Side-chain substitutions in a minibinder against a Bacilli helix-turn-helix protein

The target is a helix-turn-helix conjugative transposon-like domain-containing protein from Bacilli, or possibly one domain of it.

Target sequence: MVDKQRNQHYPLVPISIILSALKEDPISIKMILKHYHGYITKLCLKNGFNEVGQFITYVDEYMLRQLEIKLIEAILKFKVN

Starting minibinder: SEDEEDRDRLRLNNEVPRQIRQPPEDASPEEREAHFAAADRLVRRLEEVAERHKDPEVQFIAAVARLFLEEVRKDDEAAQQ

Modelled complex:
């Protein structure tokens, strides 16, 4: 199946980076965090109204921080059996 | 087959952002249930592939997907109160 979707976003982390992060390489861990930052930000988008009553979309920074902390925890606790 | 599992892994990686998102604000209870059920099936499929094949890339992606789903679910439940 030849697919034209290759020009779209593909949220893949290369396996070599995952394997290095599982061995607690700090550079690889940071690359994973950077890779998922866009996804985490999108998950944290909220709608609301500003001080003058205009509809806005904003990032829930508290949720963003919690997701980042949990991702770091998952990386540090992750085991391959 | 190995080729089928590779395609499944790639498909699930591409599906994670689309399934692990906030449900629409105007979603009915049934639409919310369907949203999270679909996301849960996606994550369960990743978890099953990871367990079957001991693939560290899929194991990690499944752990991250489960993490994202649980945080989005908690946030959605809080928003509904």
């Amino acid at each position: 199946m030849v697919d034209k979707q290759r020009n779209q976003h593909y949220p893949l982390v290369p396996i070599s980076i995952i394997l290095s992060a599982l061995k607690e390489d700090p550079i690889s861990i940071k690359m994973i965090l950077k890779h998922y930052h866009g996804y985490i930000t999108k998950l944290c988008l909220k709608n609301g109204f500003n001080e003058v009553g205009q509809f806005i979309t904003y990032v829930d920074e508290y949720m963003l921080r919690q997701l980042e902390i949990k991702l770091i925890e998952a990386i540090l606790k992750f085991k391959v059996n | 087959s190995e080729d089928e599992e590779d395609r499944d892994r790639l498909r699930l990686n591409n599906e994670v952002p689309r399934q692990i998102r906030q449900p629409p604000e105007d979603a009915s209870p049934e639409e919310r249930e369907a949203h999270f059920a679909a996301a849960d099936r996606l994550v369960r499929r990743l978890e099953e592939v990871a367990e079957r094949h001991k693939d560290p890339e899929v194991q990690f992606i499944a752990a991250v997907a489960r993490l994202f789903l649980e945080e989005v679910r908690k946030d959605d439940e809080a928003a509904q109160q």

Every structure and every effect on binding described here is computed rather than measured.

Round 1. Glu57→Lys reverses a charge in the binder's third helix, where the glutamate rests against target Ile18. Compared with the starting design, predicted binding is far weaker, so the start remains the working design. The variant cannot be placed on the target with confidence. A positive charge may be unwelcome here, though the glutamate has no salt bridge whose loss would explain the result.

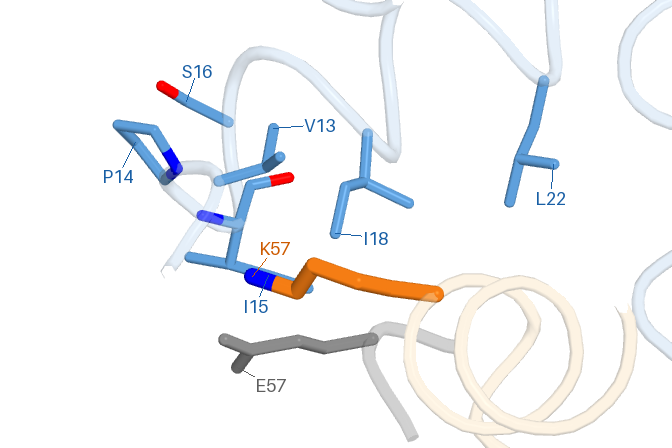
Glu57→Lys overlaid on the earlier pose, with the old side chain gray, the new one orange and target residues, including Ile15 and Ile18, blue. Here and below, any dashes link polar atoms that lie close in one sampled model; some don't hold up in repeat predictions, and the text doesn't count them.

Round 2. Phe60→Leu, also in helix 3, replaces a ring that sits among target Ile18, Ile32, Ile75 and Phe78. The result is predicted to be a far poorer binder than the working design. No reliable binding arrangement emerges. Leucine is still hydrophobic, but is probably too small to fill this nonpolar pocket.

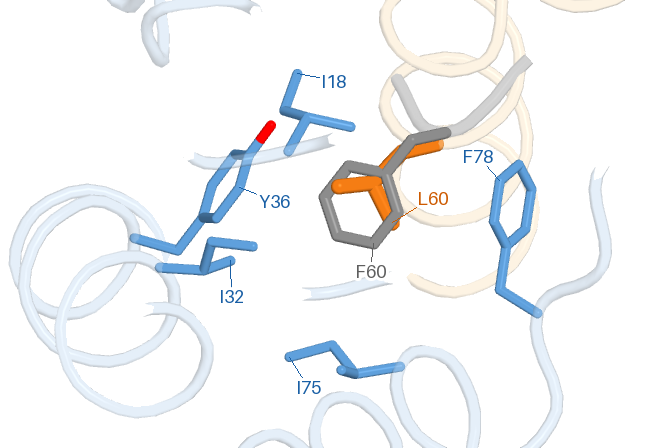
Phe60→Leu overlaid on the earlier pose, among target Ile18, Ile32, Ile75 and Phe78.

Round 3. Glu71→Asp shortens a helix 3 side chain that lies against target Leu67 and Lys70 and forms a salt bridge with that lysine. Next to the working design, the variant is expected to bind far worse. Its position on the target is uncertain. Aspartate keeps the charge, which suggests that glutamate's extra reach matters.

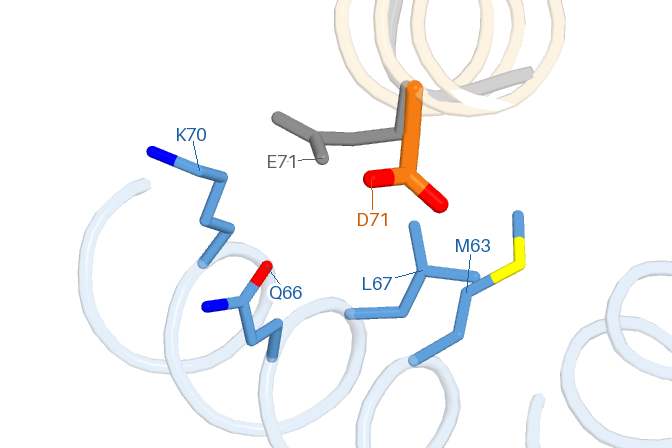
Glu71→Asp overlaid on the earlier pose, near target Leu67 and Lys70.

Round 4. Gln59→Met swaps a polar amide for a nonpolar side chain of similar length, where helix 3 meets target Phe78. Predicted binding falls steeply, and the glutamine stays. There is no dependable model of the new complex, and the original contact does not explain so large a loss.

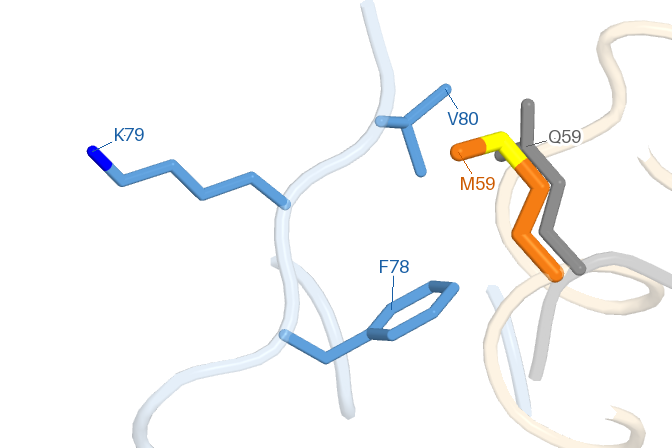
Gln59→Met overlaid on the earlier pose, beside target Phe78, Lys79 and Val80.

Round 5. Pro17→Phe replaces a proline in the binder's first helix that touches target Tyr39. The substitution increases predicted affinity and enters the working design. Phenylalanine meets target Pro11, Tyr36 and Tyr39, and its backbone hydrogen-bonds to Tyr39. Elsewhere, binder Pro56 reaches target Ile15, while binder Gln22 loses its hydrogen bond to the backbone of target Leu43 and binder Glu71 loses its salt bridge. Broader packing probably outweighs these losses, and removing a proline may also ease the helix.

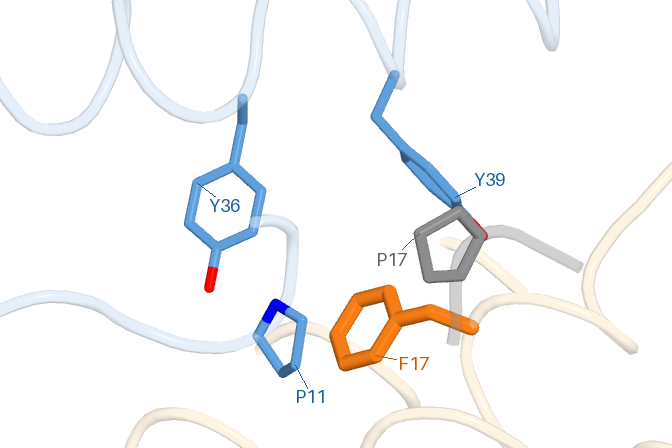
Pro17→Phe with target Pro11, Tyr36 and Tyr39.

Round 6. Phe60→Arg puts a charged side chain at the helix 3 position surrounded by target Ile18, Ile32, Ile75 and Phe78. In computed binding, the advantage goes to the working design by a wide margin. The variant finds no convincing placement, plausibly because burying a charge among nonpolar residues is costly.

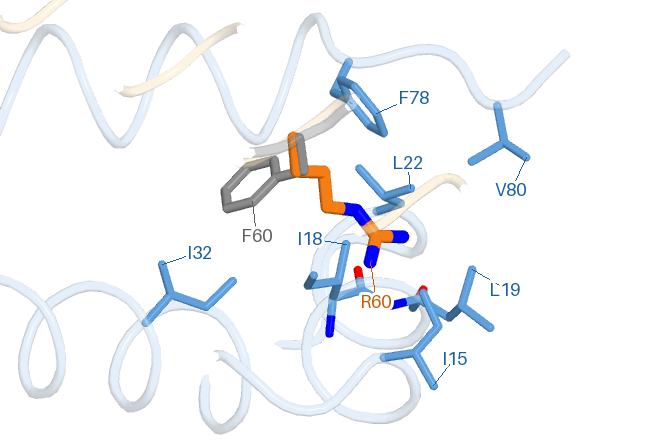
Phe60→Arg overlaid on the earlier pose, near target Ile18, Ile32 and Phe78.

Round 7. Phe68→Lys replaces another helix 3 ring, this one in contact with target Tyr36, Tyr39, Ile40, Leu43 and Leu67. The prediction is a much poorer binder than the working design. The complex is too uncertain to read contacts from. A flexible, charged lysine seems a poor substitute for a flat ring on this hydrophobic surface.

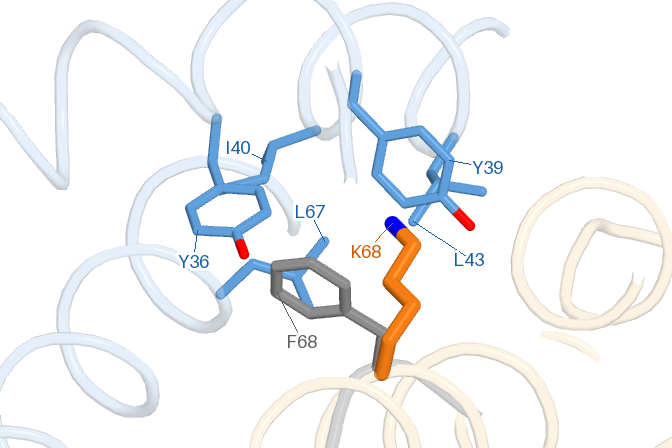
Phe68→Lys overlaid on the earlier pose, with target Tyr36, Tyr39, Ile40, Leu43 and Leu67.

Round 8. Phe17→Leu trims the helix 1 residue that touches target Pro11, Tyr36 and Tyr39. Next to the working design, this variant is modelled to bind better, and it is carried forward. Leucine sits against target Tyr10 and Tyr39 and keeps the backbone hydrogen bond to Tyr39. Binder Asn13 picks up target Leu12, and binder Gln22 recovers its bond to the backbone of target Leu43. The smaller hydrophobic side chain may let its neighbours settle more closely.

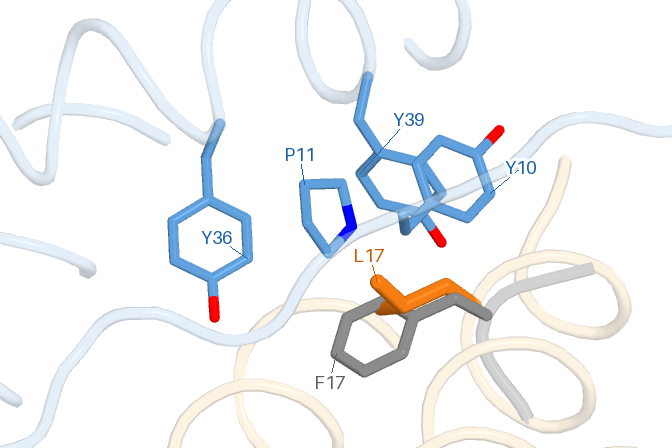
Phe17→Leu with target Tyr10, Pro11, Tyr36 and Tyr39.

Round 9. Leu10→Arg changes a helix 1 residue lying against target His9 and Leu12. Predicted binding moves downward, so the leucine stays. Arginine makes no lasting contact with the target, although binder Asn14 now reaches target His9. The cause could be the lost packing, or arginine's own length and charge beside this target loop.

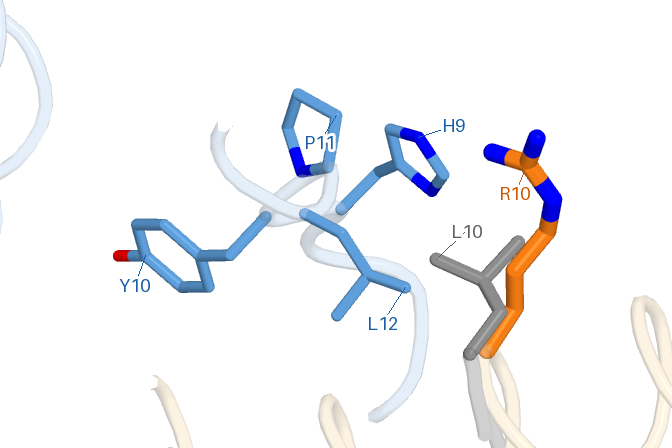
Leu10→Arg beside target His9, Tyr10, Pro11 and Leu12.

Round 10. Ile20→Trp enlarges a binder loop residue whose backbone hydrogen-bonds to target Tyr39. The substitution decreases computed affinity and is set aside. Tryptophan reaches target Leu43, but the binder shifts: its Leu17 loses both packing and hydrogen bonding with target Tyr39, and its Asn13 leaves target Leu12. Binder Arg18 now touches target Tyr39, and binder Arg21 comes up against the similarly charged target Lys42. Making room for the large ring appears to disturb a better arrangement.

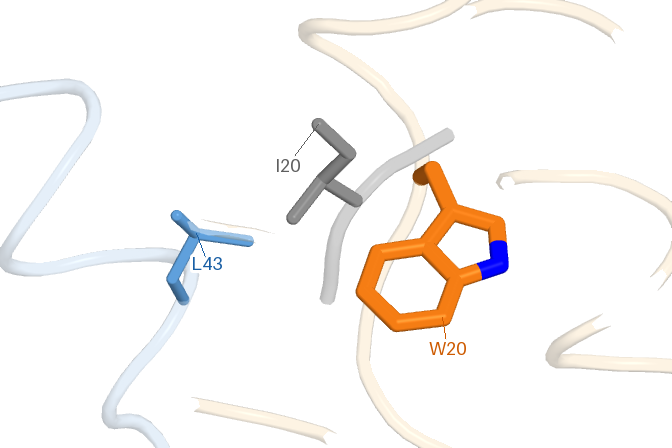
Ile20→Trp with target Leu43, the old binder overlaid on the new pose.

Round 11. Asp6→Arg reverses a charge in helix 1, at a position with no consistent target contact. Against the working design, predicted binding is a tie, and the aspartate is retained. Arginine does not engage the target either, so the position probably lies outside the interface.

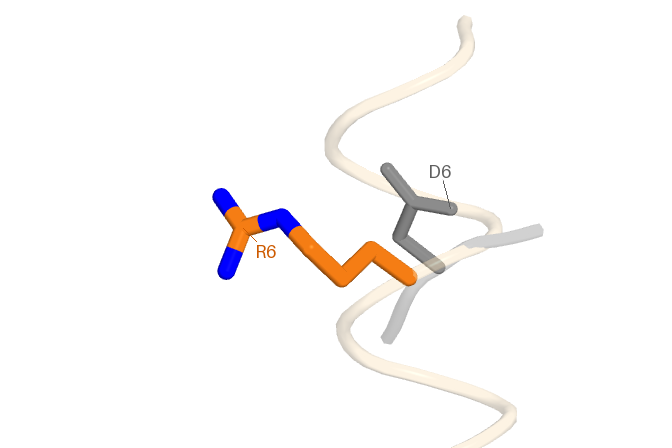
Asp6→Arg, with no target residue near enough to draw.

Round 12. Leu10→Ser puts a small polar residue where helix 1 meets target His9 and Leu12. The variant is predicted to be on par with the working design, which stays unchanged. Serine only grazes those residues. Leucine's packing therefore looks dispensable, and the loss in round 9 more likely comes from arginine itself.

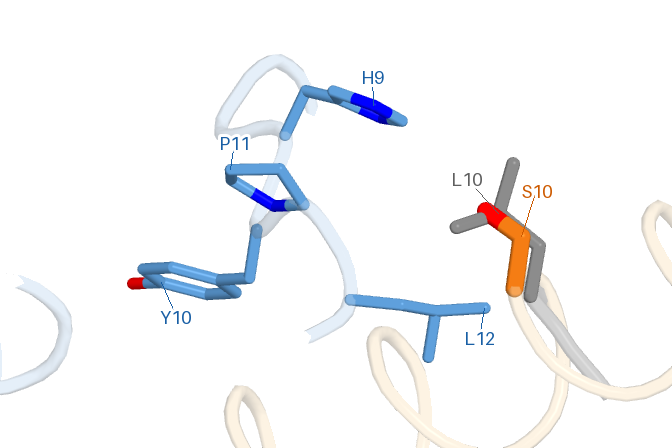
Leu10→Ser beside target His9, Tyr10, Pro11 and Leu12.

Round 13. Phe68→Ala removes the helix 3 ring that contacts target Tyr36, Tyr39, Ile40, Leu43 and Leu67. Next to the working design, the variant is expected to bind far worse. The binder adopts a different pose, with the alanine holding no stable contact. Since alanine adds no charge, loss of the ring's packing is the simplest explanation for both this result and the lysine one.

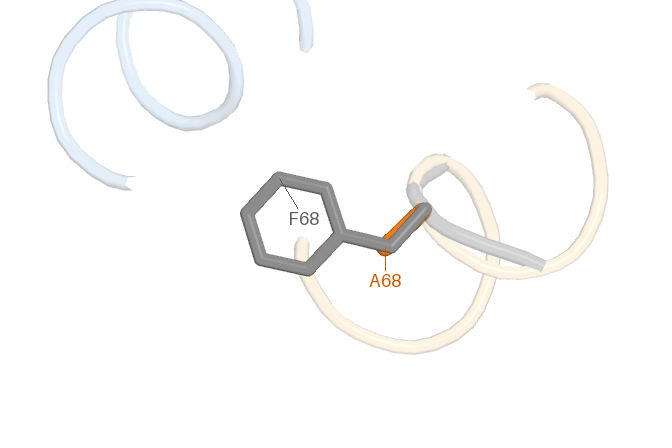
Phe68→Ala, the old binder overlaid on the new pose, with no target residue near enough to draw.

Round 14. Pro56→Leu replaces a helix 3 proline that touches target Ile15 and Val80. Predicted binding moves upward, and the variant becomes the working design. Leucine keeps those contacts and adds target Leu19 and Phe78, while binder Phe60 gains target Val13. The longer nonpolar side chain probably covers more of the hydrophobic patch that binder Phe60 also occupies.

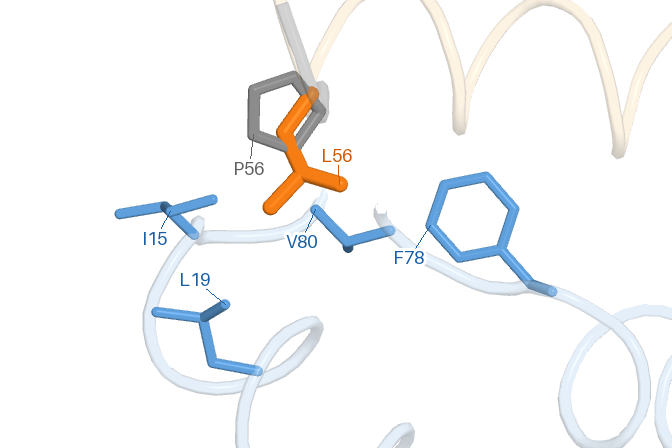
Pro56→Leu with target Ile15, Leu19, Phe78 and Val80.

Round 15. Glu57→His changes the helix 3 glutamate, which now rests against target Ile15. The substitution leaves predicted affinity about the same and is not carried forward. Histidine touches target Leu12 and Ile15 and hydrogen-bonds to the backbone of target Val13. A negative charge thus seems unnecessary here. A mostly neutral ring may be tolerated where lysine is not, although the two are tested in different working designs.

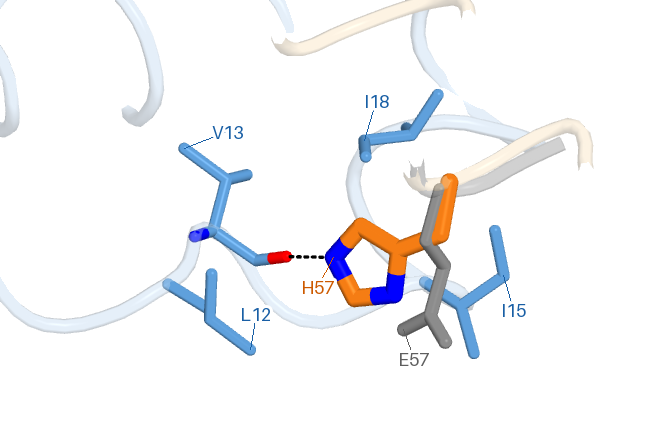
Glu57→His with target Leu12, Val13, Ile15 and Ile18.

Round 16. Arg18→Trp alters a helix 1 residue that lightly brushes target Gln8 and Tyr10. In predicted binding, the working design holds the advantage. Tryptophan only skims target Tyr10, and the binder's loop loses hydrogen bonds, from the Ile20 backbone to target Tyr39 and from Gln22 to the backbone of target Leu43. The bulky ring may unsettle that loop while offering little packing in return.

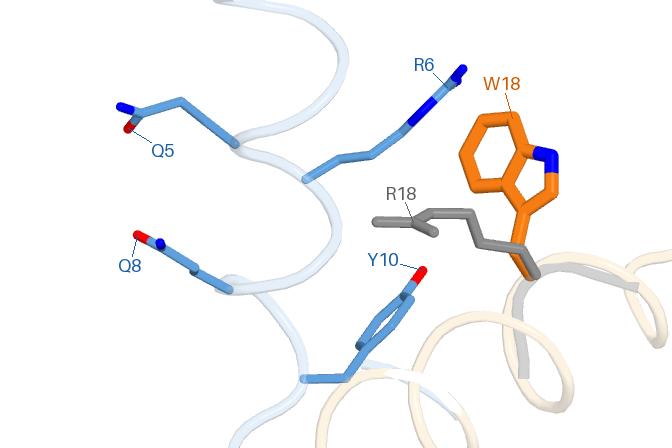
Arg18→Trp with target Gln5, Arg6, Gln8 and Tyr10.

Round 17. Val64→Phe enlarges a helix 3 residue seated against target Tyr36 and Leu71. The variant is predicted to be a poorer binder than the working design, so the valine stays. Phenylalanine keeps those partners and adds target Ile32, Ala74 and Ile75. Binder Leu56 gains target Ile18 and binder Ile61 gains target Leu12, while binder Phe68 trades target Leu67 for Leu71. The added contacts do not explain the decline, though the new ring may crowd binder Phe68 out of its preferred position.

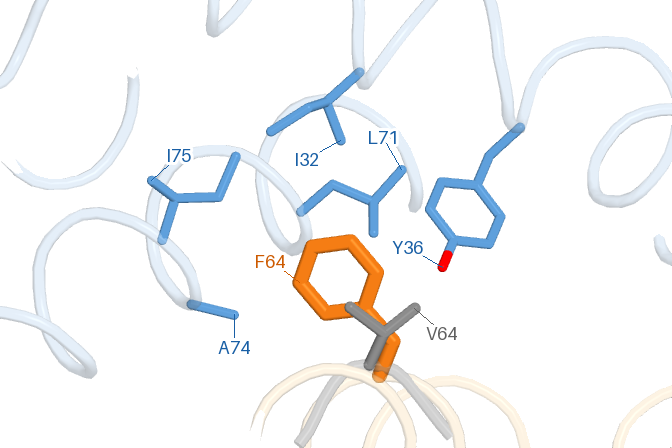
Val64→Phe among target Ile32, Tyr36, Leu71, Ala74 and Ile75.

The best design of the series is the working design from round 14. It differs from the start by Pro17→Leu + Pro56→Leu, has a confidently modelled interface, and is predicted to bind far better than the starting design.

Final sequence: SEDEEDRDRLRLNNEVLRQIRQPPEDASPEEREAHFAAADRLVRRLEEVAERHKDLEVQFIAAVARLFLEEVRKDDEAAQQ

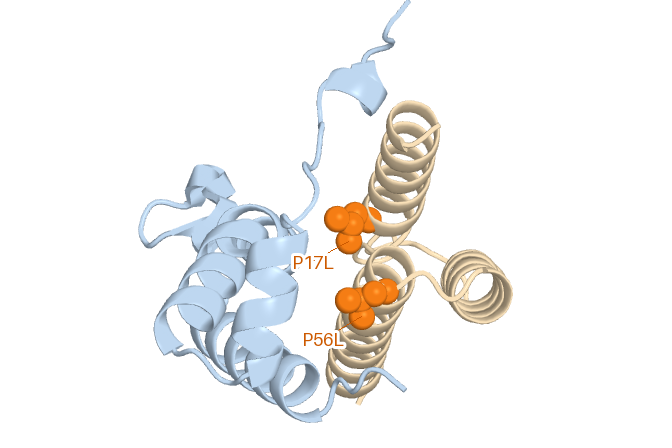
The whole final complex, with the target pale blue, the binder pale orange and the side chains from Pro17→Leu + Pro56→Leu as orange spheres.

For this target, the predictions favor a hydrophobic face on binder helix 3, anchored by aromatic rings. Binder Phe60 sits among target Ile18, Ile32, Ile75 and Phe78, and binder Phe68 covers the surface around target Tyr36, Tyr39 and Leu43. Between them, position 64 does better with a compact valine than with another ring. Leucine is the preferred residue of those tried at binder position 56, by target Ile15 and Val80, and at position 17 in helix 1, against target Tyr10 and Tyr39.

Around this core, the predictions favor keeping binder Gln59 and the full length of binder Glu71, even though the latter's salt bridge is absent from the final model. They also favor leaving the binder's loop free to hydrogen-bond to target Tyr39 and Leu43. The binder tolerates arginine at position 6, serine at 10 and histidine at 57, with no clear gain. The substitutions to avoid, on these predictions, are smaller or charged residues at 60 and 68, lysine at 57, arginine at 10, and tryptophan at 18 or 20.